Mutating a minibinder against a Fido domain-containing protein

The starting design is a helical minibinder of 67 residues, set against a Fido domain-containing protein from Gammaproteobacteria. All structures here are modeled, and every effect on binding is an estimate that no experiment has tested.

Target sequence: MTELVRRNMMAGYRMVDDALASGLDPFEVGHSQWLLELNTCVLCGQDLERRSEFSMHIASTERHFYEQDGAGIGGLMEWLAHHREEKVWFRAAGVYVYILSRPQLFLEGNHRTGSLIMSYLLAREGQPPFVLSVDNAKAYFDPSTLVKDSRKHSLGMLFTMPKVKKRLARLLKGNGGPEYLVPAA

Starting design: MYFNLSDLDDEKRDAFAEALANQAKIAREDLGKPLSDETLKEIAEKVKKSKTFAEAAEGIFDILEKQ

Folding the sequences together gives this model.
Amino acid sequence: MTELVRRNMMAGYRMVDDALASGLDPFEVGHSQWLLELNTCVLCGQDLERRSEFSMHIASTERHFYEQDGAGIGGLMEWLAHHREEKVWFRAAGVYVYILSRPQLFLEGNHRTGSLIMSYLLAREGQPPFVLSVDNAKAYFDPSTLVKDSRKHSLGMLFTMPKVKKRLARLLKGNGGPEYLVPAA
Amino acid sequence: MYFNLSDLDDEKRDAFAEALANQAKIAREDLGKPLSDETLKEIAEKVKKSKTFAEAAEGIFDILEKQ
């Protein structure tokens, strides 16, 4: 992990801390801009010069995020509503899979941003957050890695999606790990 | 009620630290790059001393990059 990527990820975790402290829910209508800011933070940190250099990419990401037919943030919110009764580890895993599956939620930084969003979801329900290094997360949760011999396309992703979600949820819950710190809400 | 790392009593803080260390253990074993018991204890100790989630994450990243 480069020093810049690490610094940007730390800024992202601070955004998660702030959202938890303030009670911000980015999945309520009118609050989804926080998710875009998290993605910008992952890519650019708090560096105004870098954000200026990336301004066209940031604008394109926002358009992509809001304007995907049957996908994007609207689809994610709908998915969450239909899965609200799942246990938090499965919901967090499902959100991560949604963010990464085609079409992805963001134009870039989906793995890093997705891990921060999972961490937010887990922590707000009193569960241990997800804190794997980029190396571990990429190798473990890249859907194309699980199907690279068949094809690295969406067909392999769709076929293995239930397995990827289940595997991730087990990691988030911990195999034989400590009891949960706070009951799920 | 939202989770805040600084509000945990000692018992919950220990359990939280053990959970994060165990997460790293499982992930690294699955990748064929297991961590030593000493490293896992170092992760747990760092998390126990952290006041925020960002501080805990930074400590974990620092420890893992030395591997």

The binder rests mainly on its first and third helices. Helix 1 follows a target loop, with binder Phe16, Ala19, Leu20 and Gln23 along target Pro128 to Val131. Helix 3 lays binder Phe53, Ala54, Ala57 and Phe61 around target Tyr13, while its Glu58 and Asp62 form salt bridges with target Arg6. Each variant is made from and compared with the best design so far, called the reference, which at first is the starting design.

1. Problem: What does N22Q, which lengthens an amide side chain in helix 1, do to the complex? Solution: Predicted binding is essentially unchanged. Binder Asn22 only grazes target Gly174, Asn175 and Gly177, whereas Gln22 settles against Asn175. The extra reach seems to be worth little at this edge of the interface, and the reference stays as it is.

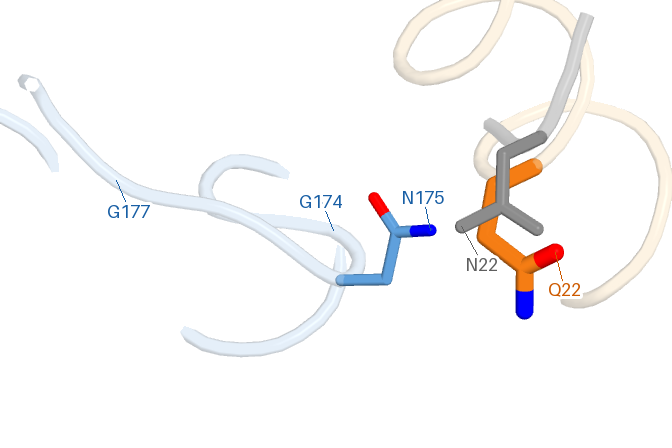
N22Q, with the old side chain in gray, the new one in orange, and target Gly174, Asn175 and Gly177 in blue. Throughout, dashed lines are the polar contacts of just the one model drawn; the text follows the consensus of the predictions, so the two can differ.

2. Problem: How does the design fare with Q23L, which trades an amide for a hydrocarbon in helix 1? Solution: The mutation is expected to hurt. Binder Gln23 hydrogen-bonds to the backbone of target Pro129 and Val131 and lies against Phe130 and Leu171. Leucine cannot make such bonds and touches target Leu172 instead. The loss of that polar anchor is the likely cause, and Gln23 stays.

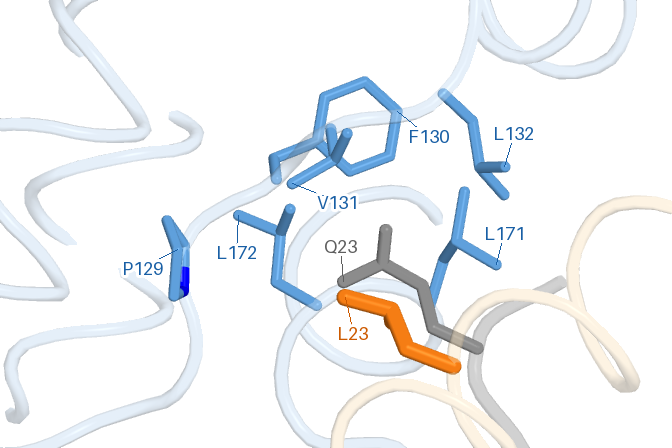
Q23L beside the target stretch from Pro129 to Leu132, with Leu171 and Leu172.

3. Problem: What follows from A57I, a larger, branched side chain in helix 3? Solution: It is predicted to destabilize the complex. Binder Ala57 rests on target Tyr13; isoleucine keeps that contact and adds Val131, while binder Tyr2 loses target Gly23. The added bulk may keep the helix from seating closely, so alanine is retained.

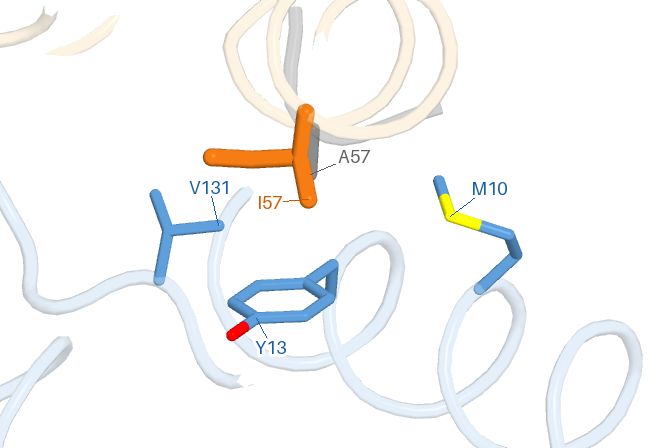
A57I with target Met10, Tyr13 and Val131.

4. Problem: What happens when A54W puts an indole ring near the start of helix 3? Solution: The result is a predicted loss. Binder Ala54 fits against target Tyr13 and Arg14, and its backbone hydrogen-bonds to Asp17. The tryptophan cannot be placed reliably, so its contacts are unknown, but a site that suits a methyl group plausibly lacks room for it. The reference keeps Ala54.

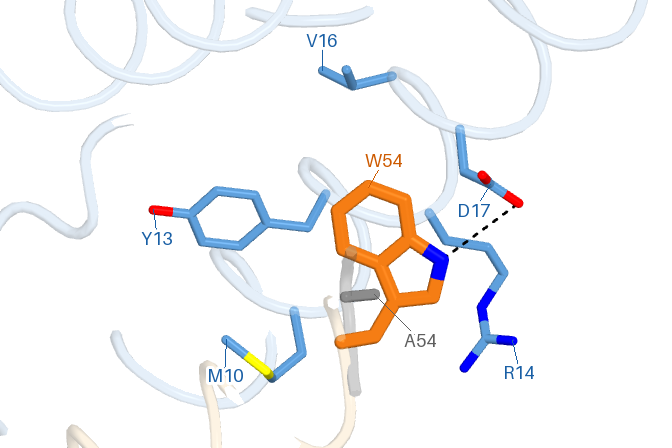
A54W among target Met10, Tyr13, Arg14, Val16 and Asp17.

5. Problem: How does N22T, which brings a short side chain with a hydroxyl to helix 1, compare with the reference? Solution: No appreciable change in binding is expected. Where binder Asn22 makes only glancing contact, Thr22 sits against target Gly174 and Asn175 and hydrogen-bonds to the latter. Such a bond may do little more than replace one with water. The mutation is not carried forward.

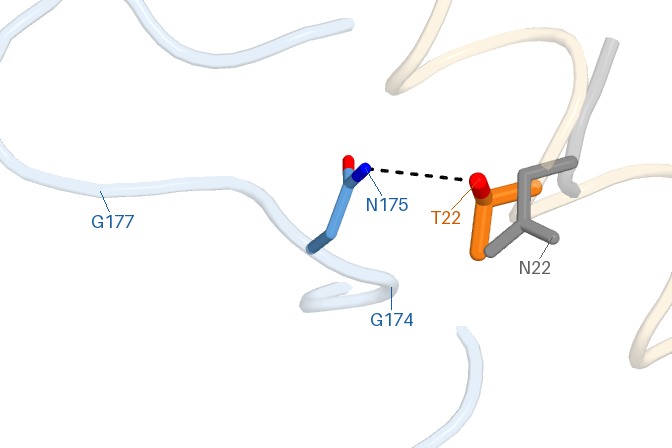
N22T next to target Gly174, Asn175 and Gly177.

6. Problem: What is the effect of M1S, which makes the binder's first residue small and polar? Solution: This mutation is expected to help. Binder Met1 merely brushes target Arg124, whereas Ser1 lies against Ala21, and the backbone of binder Tyr2 gains a hydrogen bond to that of target Leu20. A smaller residue probably lets the terminal loop settle closer. This variant becomes the reference.

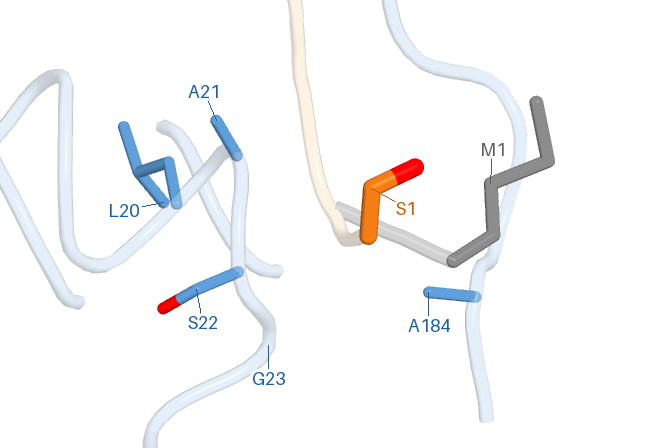
M1S, with the old binder laid onto the new pose, near target Leu20, Ala21, Ser22 and Gly23.

7. Problem: What comes of removing a methyl group from helix 1 with A15G? Solution: The predicted effect is about neutral. Binder Ala15 touches target Tyr180, and glycine has no lasting contact, while binder Phe61 picks up target Val131. Either the methyl contributes little or the changes offset each other. The reference keeps Ala15.

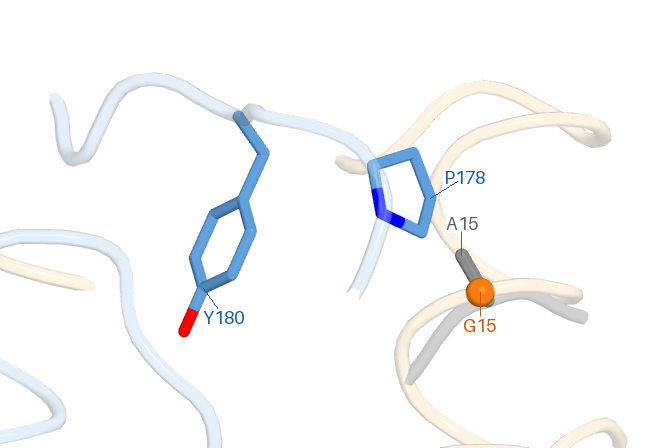
A15G with target Pro178 and Tyr180.

8. Problem: How does the complex respond to Y2L + A24R, which remove a ring from the terminal loop and add a positive charge to helix 1? Solution: Together they give a predicted loss. Binder Tyr2 has a backbone hydrogen bond to target Leu20 and rests on Gly23 and Arg124, but Leu2 only skims target Leu20 and Pro183. Binder Arg24 hydrogen-bonds to target Ser133 and the Val131 backbone, where alanine has no stable contact. Loosening the loop may outweigh these new bonds, though neither mutation is tested alone. Both are dropped.

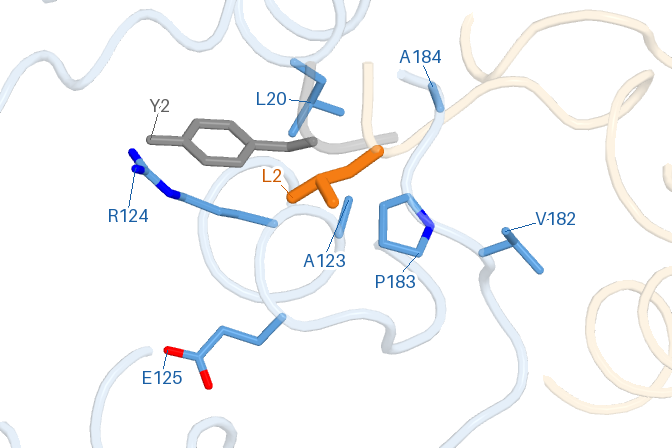
Y2L with target Leu20, Ala123, Arg124 and Pro183.

9. Problem: What does F16Y do by adding a hydroxyl to a ring in helix 1? Solution: It is expected to hurt. Binder Phe16 lies against target Pro128, Pro129 and Tyr180, and tyrosine keeps the prolines but loses Tyr180. The hydroxyl may be awkward to accommodate in this largely nonpolar patch. Phe16 remains.

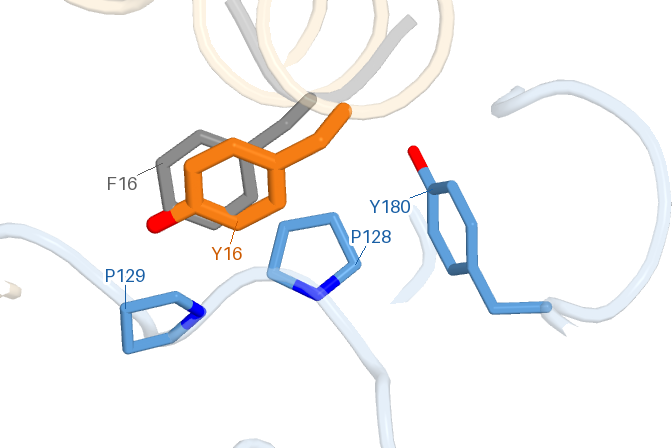
F16Y beside target Pro128, Pro129 and Tyr180.

10. Problem: What is the outcome of K12W, which exchanges a flexible, charged side chain in helix 1 for a rigid aromatic one? Solution: The exchange is predicted to destabilize the complex. Binder Lys12 leans on target Tyr180, while tryptophan meets Leu181 and Val182 instead. Contacts also appear elsewhere, including a salt bridge from binder Glu65 to target Arg6, so the contacts do not readily explain the result. Lys12 is kept.

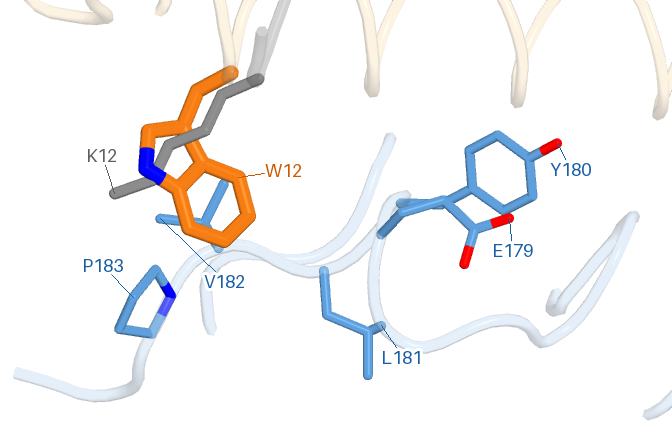
K12W along the target stretch from Glu179 to Pro183.

11. Problem: How does T52Y, a larger residue in the loop before helix 3, affect the design? Solution: A loss is predicted. Binder Thr52 rests against target Asp17, but tyrosine finds no lasting partner. The terminal loop also rearranges: the backbones of binder Tyr2 and Phe3 bond to target Asp17, while Ser1 leaves target Ala21 and Tyr2 loses its bond to target Leu20. That appears to be a poor trade, and Thr52 stays.

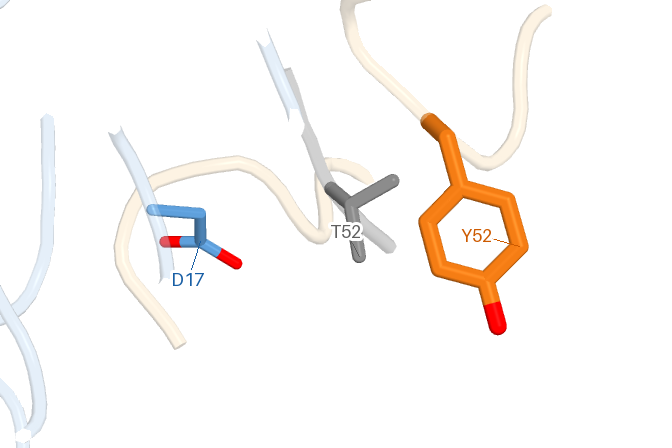
T52Y with target Asp17.

12. Problem: What happens when F53Y makes the ring at the start of helix 3 more polar? Solution: The mutation is expected to hurt. Both residues touch target Leu20, Ala123 and Pro129 and hydrogen-bond through the backbone to Asp17, so these contacts offer no explanation. One possibility is the cost of burying a hydroxyl among nonpolar groups without a partner. The reference is unchanged.

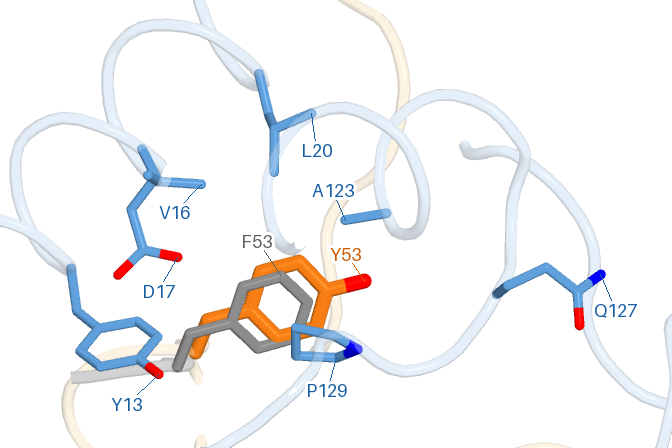
F53Y among target Tyr13, Asp17, Leu20, Ala123 and Pro129.

13. Problem: What results from L8W, which enlarges a hydrophobic residue in the loop before helix 1? Solution: It gives a predicted loss. Binder Leu8 has no persistent target contact, and tryptophan reaches target Leu181 and Val182. However, binder Ser1 loses target Ala21, and binder Tyr2 loses both target Arg124 and its backbone bond to Leu20. The new contact seems to come at the terminal loop's expense, so Leu8 is retained.

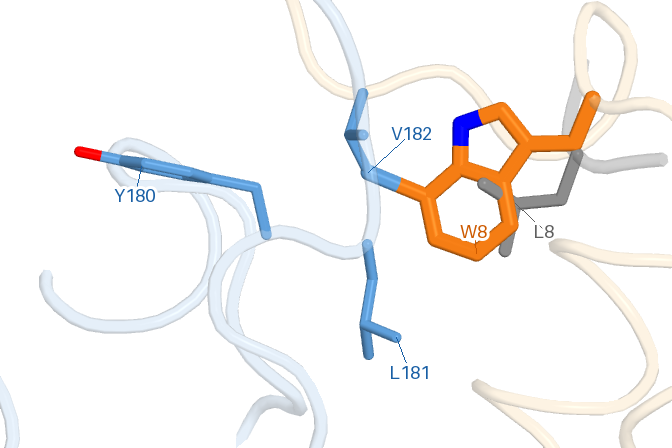
L8W near target Tyr180, Leu181 and Val182.

14. Problem: How does A27V, a larger, branched side chain in helix 1, change the picture? Solution: It is predicted to stabilize the complex. Binder Ala27 scarcely reaches target Leu171, whereas valine nestles against Leu132, Tyr140 and Leu171. It probably fills a hydrophobic hollow that alanine leaves open. The reference now carries M1S + A27V.

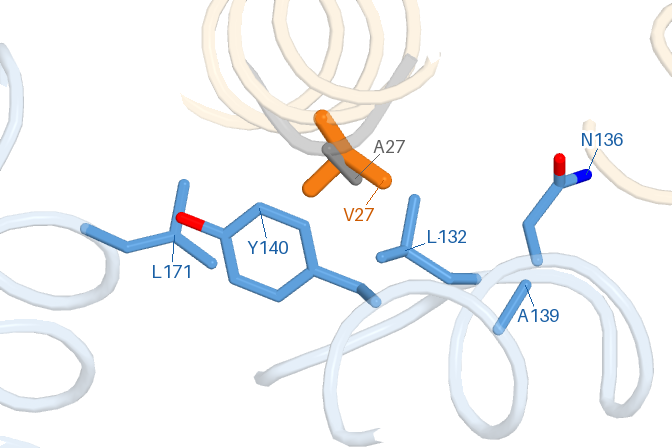
A27V with target Leu132, Asn136, Ala139, Tyr140 and Leu171.

15. Problem: What do S6A + F53I do, removing a hydroxyl from the first loop and replacing a helix 3 ring with a branched chain? Solution: The pair brings a predicted gain. Neither serine nor alanine at binder position 6 holds a target contact. Binder Ile53 keeps target Pro129 and the backbone bond to Asp17, but touches Tyr13 in place of Leu20 and Ala123. Binder Leu20 also gains target Val131, and binder Phe61 gains target Tyr13. Helix 3 may seat better, although an indirect effect of Ala6 cannot be excluded. Both mutations enter the reference.

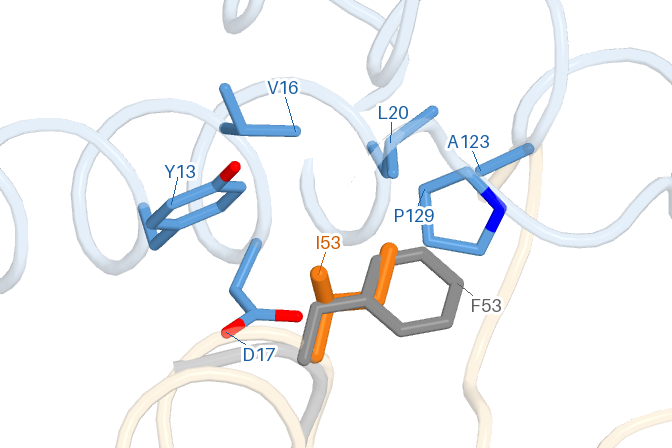
F53I among target Tyr13, Val16, Asp17, Leu20, Ala123 and Pro129.

16. Problem: What is the effect of S1M + V27A, which restore the starting residues at the terminus and in helix 1? Solution: The combination is expected to hurt. Binder Ser1 touches the target only lightly in this reference; Met1 rests on target Arg124, while binder Tyr2 loses that residue and its backbone bond to target Leu20. Binder Ala27 keeps target Leu132 but gives up Tyr140 and Leu171. The result agrees with the earlier single mutations, though it does not show each one's share. Neither reversal is kept.

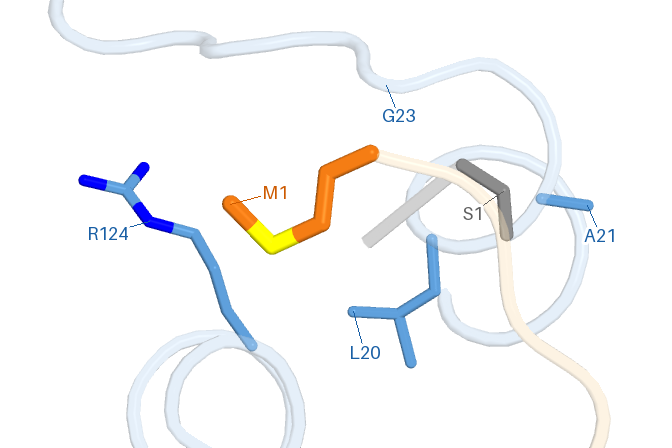
S1M near target Leu20, Ala21, Gly23 and Arg124.

The best design overall is variant 15, which carries M1S + S6A + A27V + F53I. It shows a large predicted gain over the start, and its interface is modeled with confidence.

Final design: SYFNLADLDDEKRDAFAEALANQAKIVREDLGKPLSDETLKEIAEKVKKSKTIAEAAEGIFDILEKQ

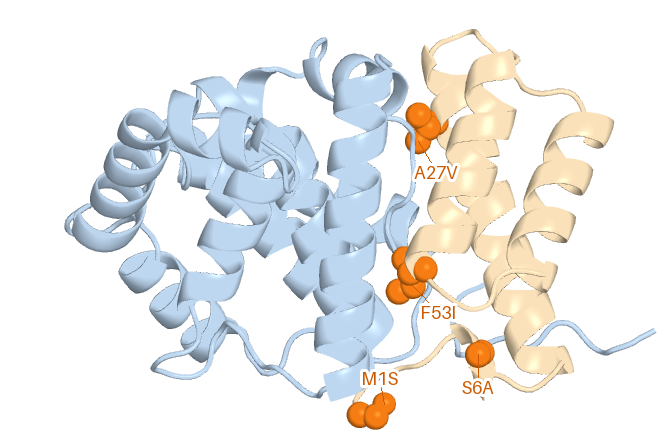
The whole final complex, with the target in pale blue, the binder in pale orange, and side chains that differ from the start as orange spheres.

Along helix 1, the predictions favor a polar anchor amid nonpolar packing. Binder Gln23 bonds to the backbone of target Pro129 and Val131, binder Phe16 and Leu20 cover target Pro128 and Pro129, and binder Val27 fits among target Leu132, Tyr140 and Leu171. Binder positions 15 and 22 appear indifferent to the mutations tried.

Along helix 3, they favor small residues at binder positions 54 and 57, facing target Tyr13, and a nonpolar one at 53, with isoleucine doing best in the company of Ala6. Binder Phe61 adds packing and Glu58 and Asp62 pair with target Arg6, though none of these is varied. At the terminus, the preferred arrangement is a small Ser1 beside Tyr2, whose backbone bonds to target Leu20.

The predictions argue against replacing the Gln23 amide with a hydrocarbon, adding ring hydroxyls at binder positions 16 or 53, crowding 54 or 57, and placing large aromatics at 8, 12 or 52. Added bulk is expected to help where it fills an available hollow and leaves the existing anchors in place.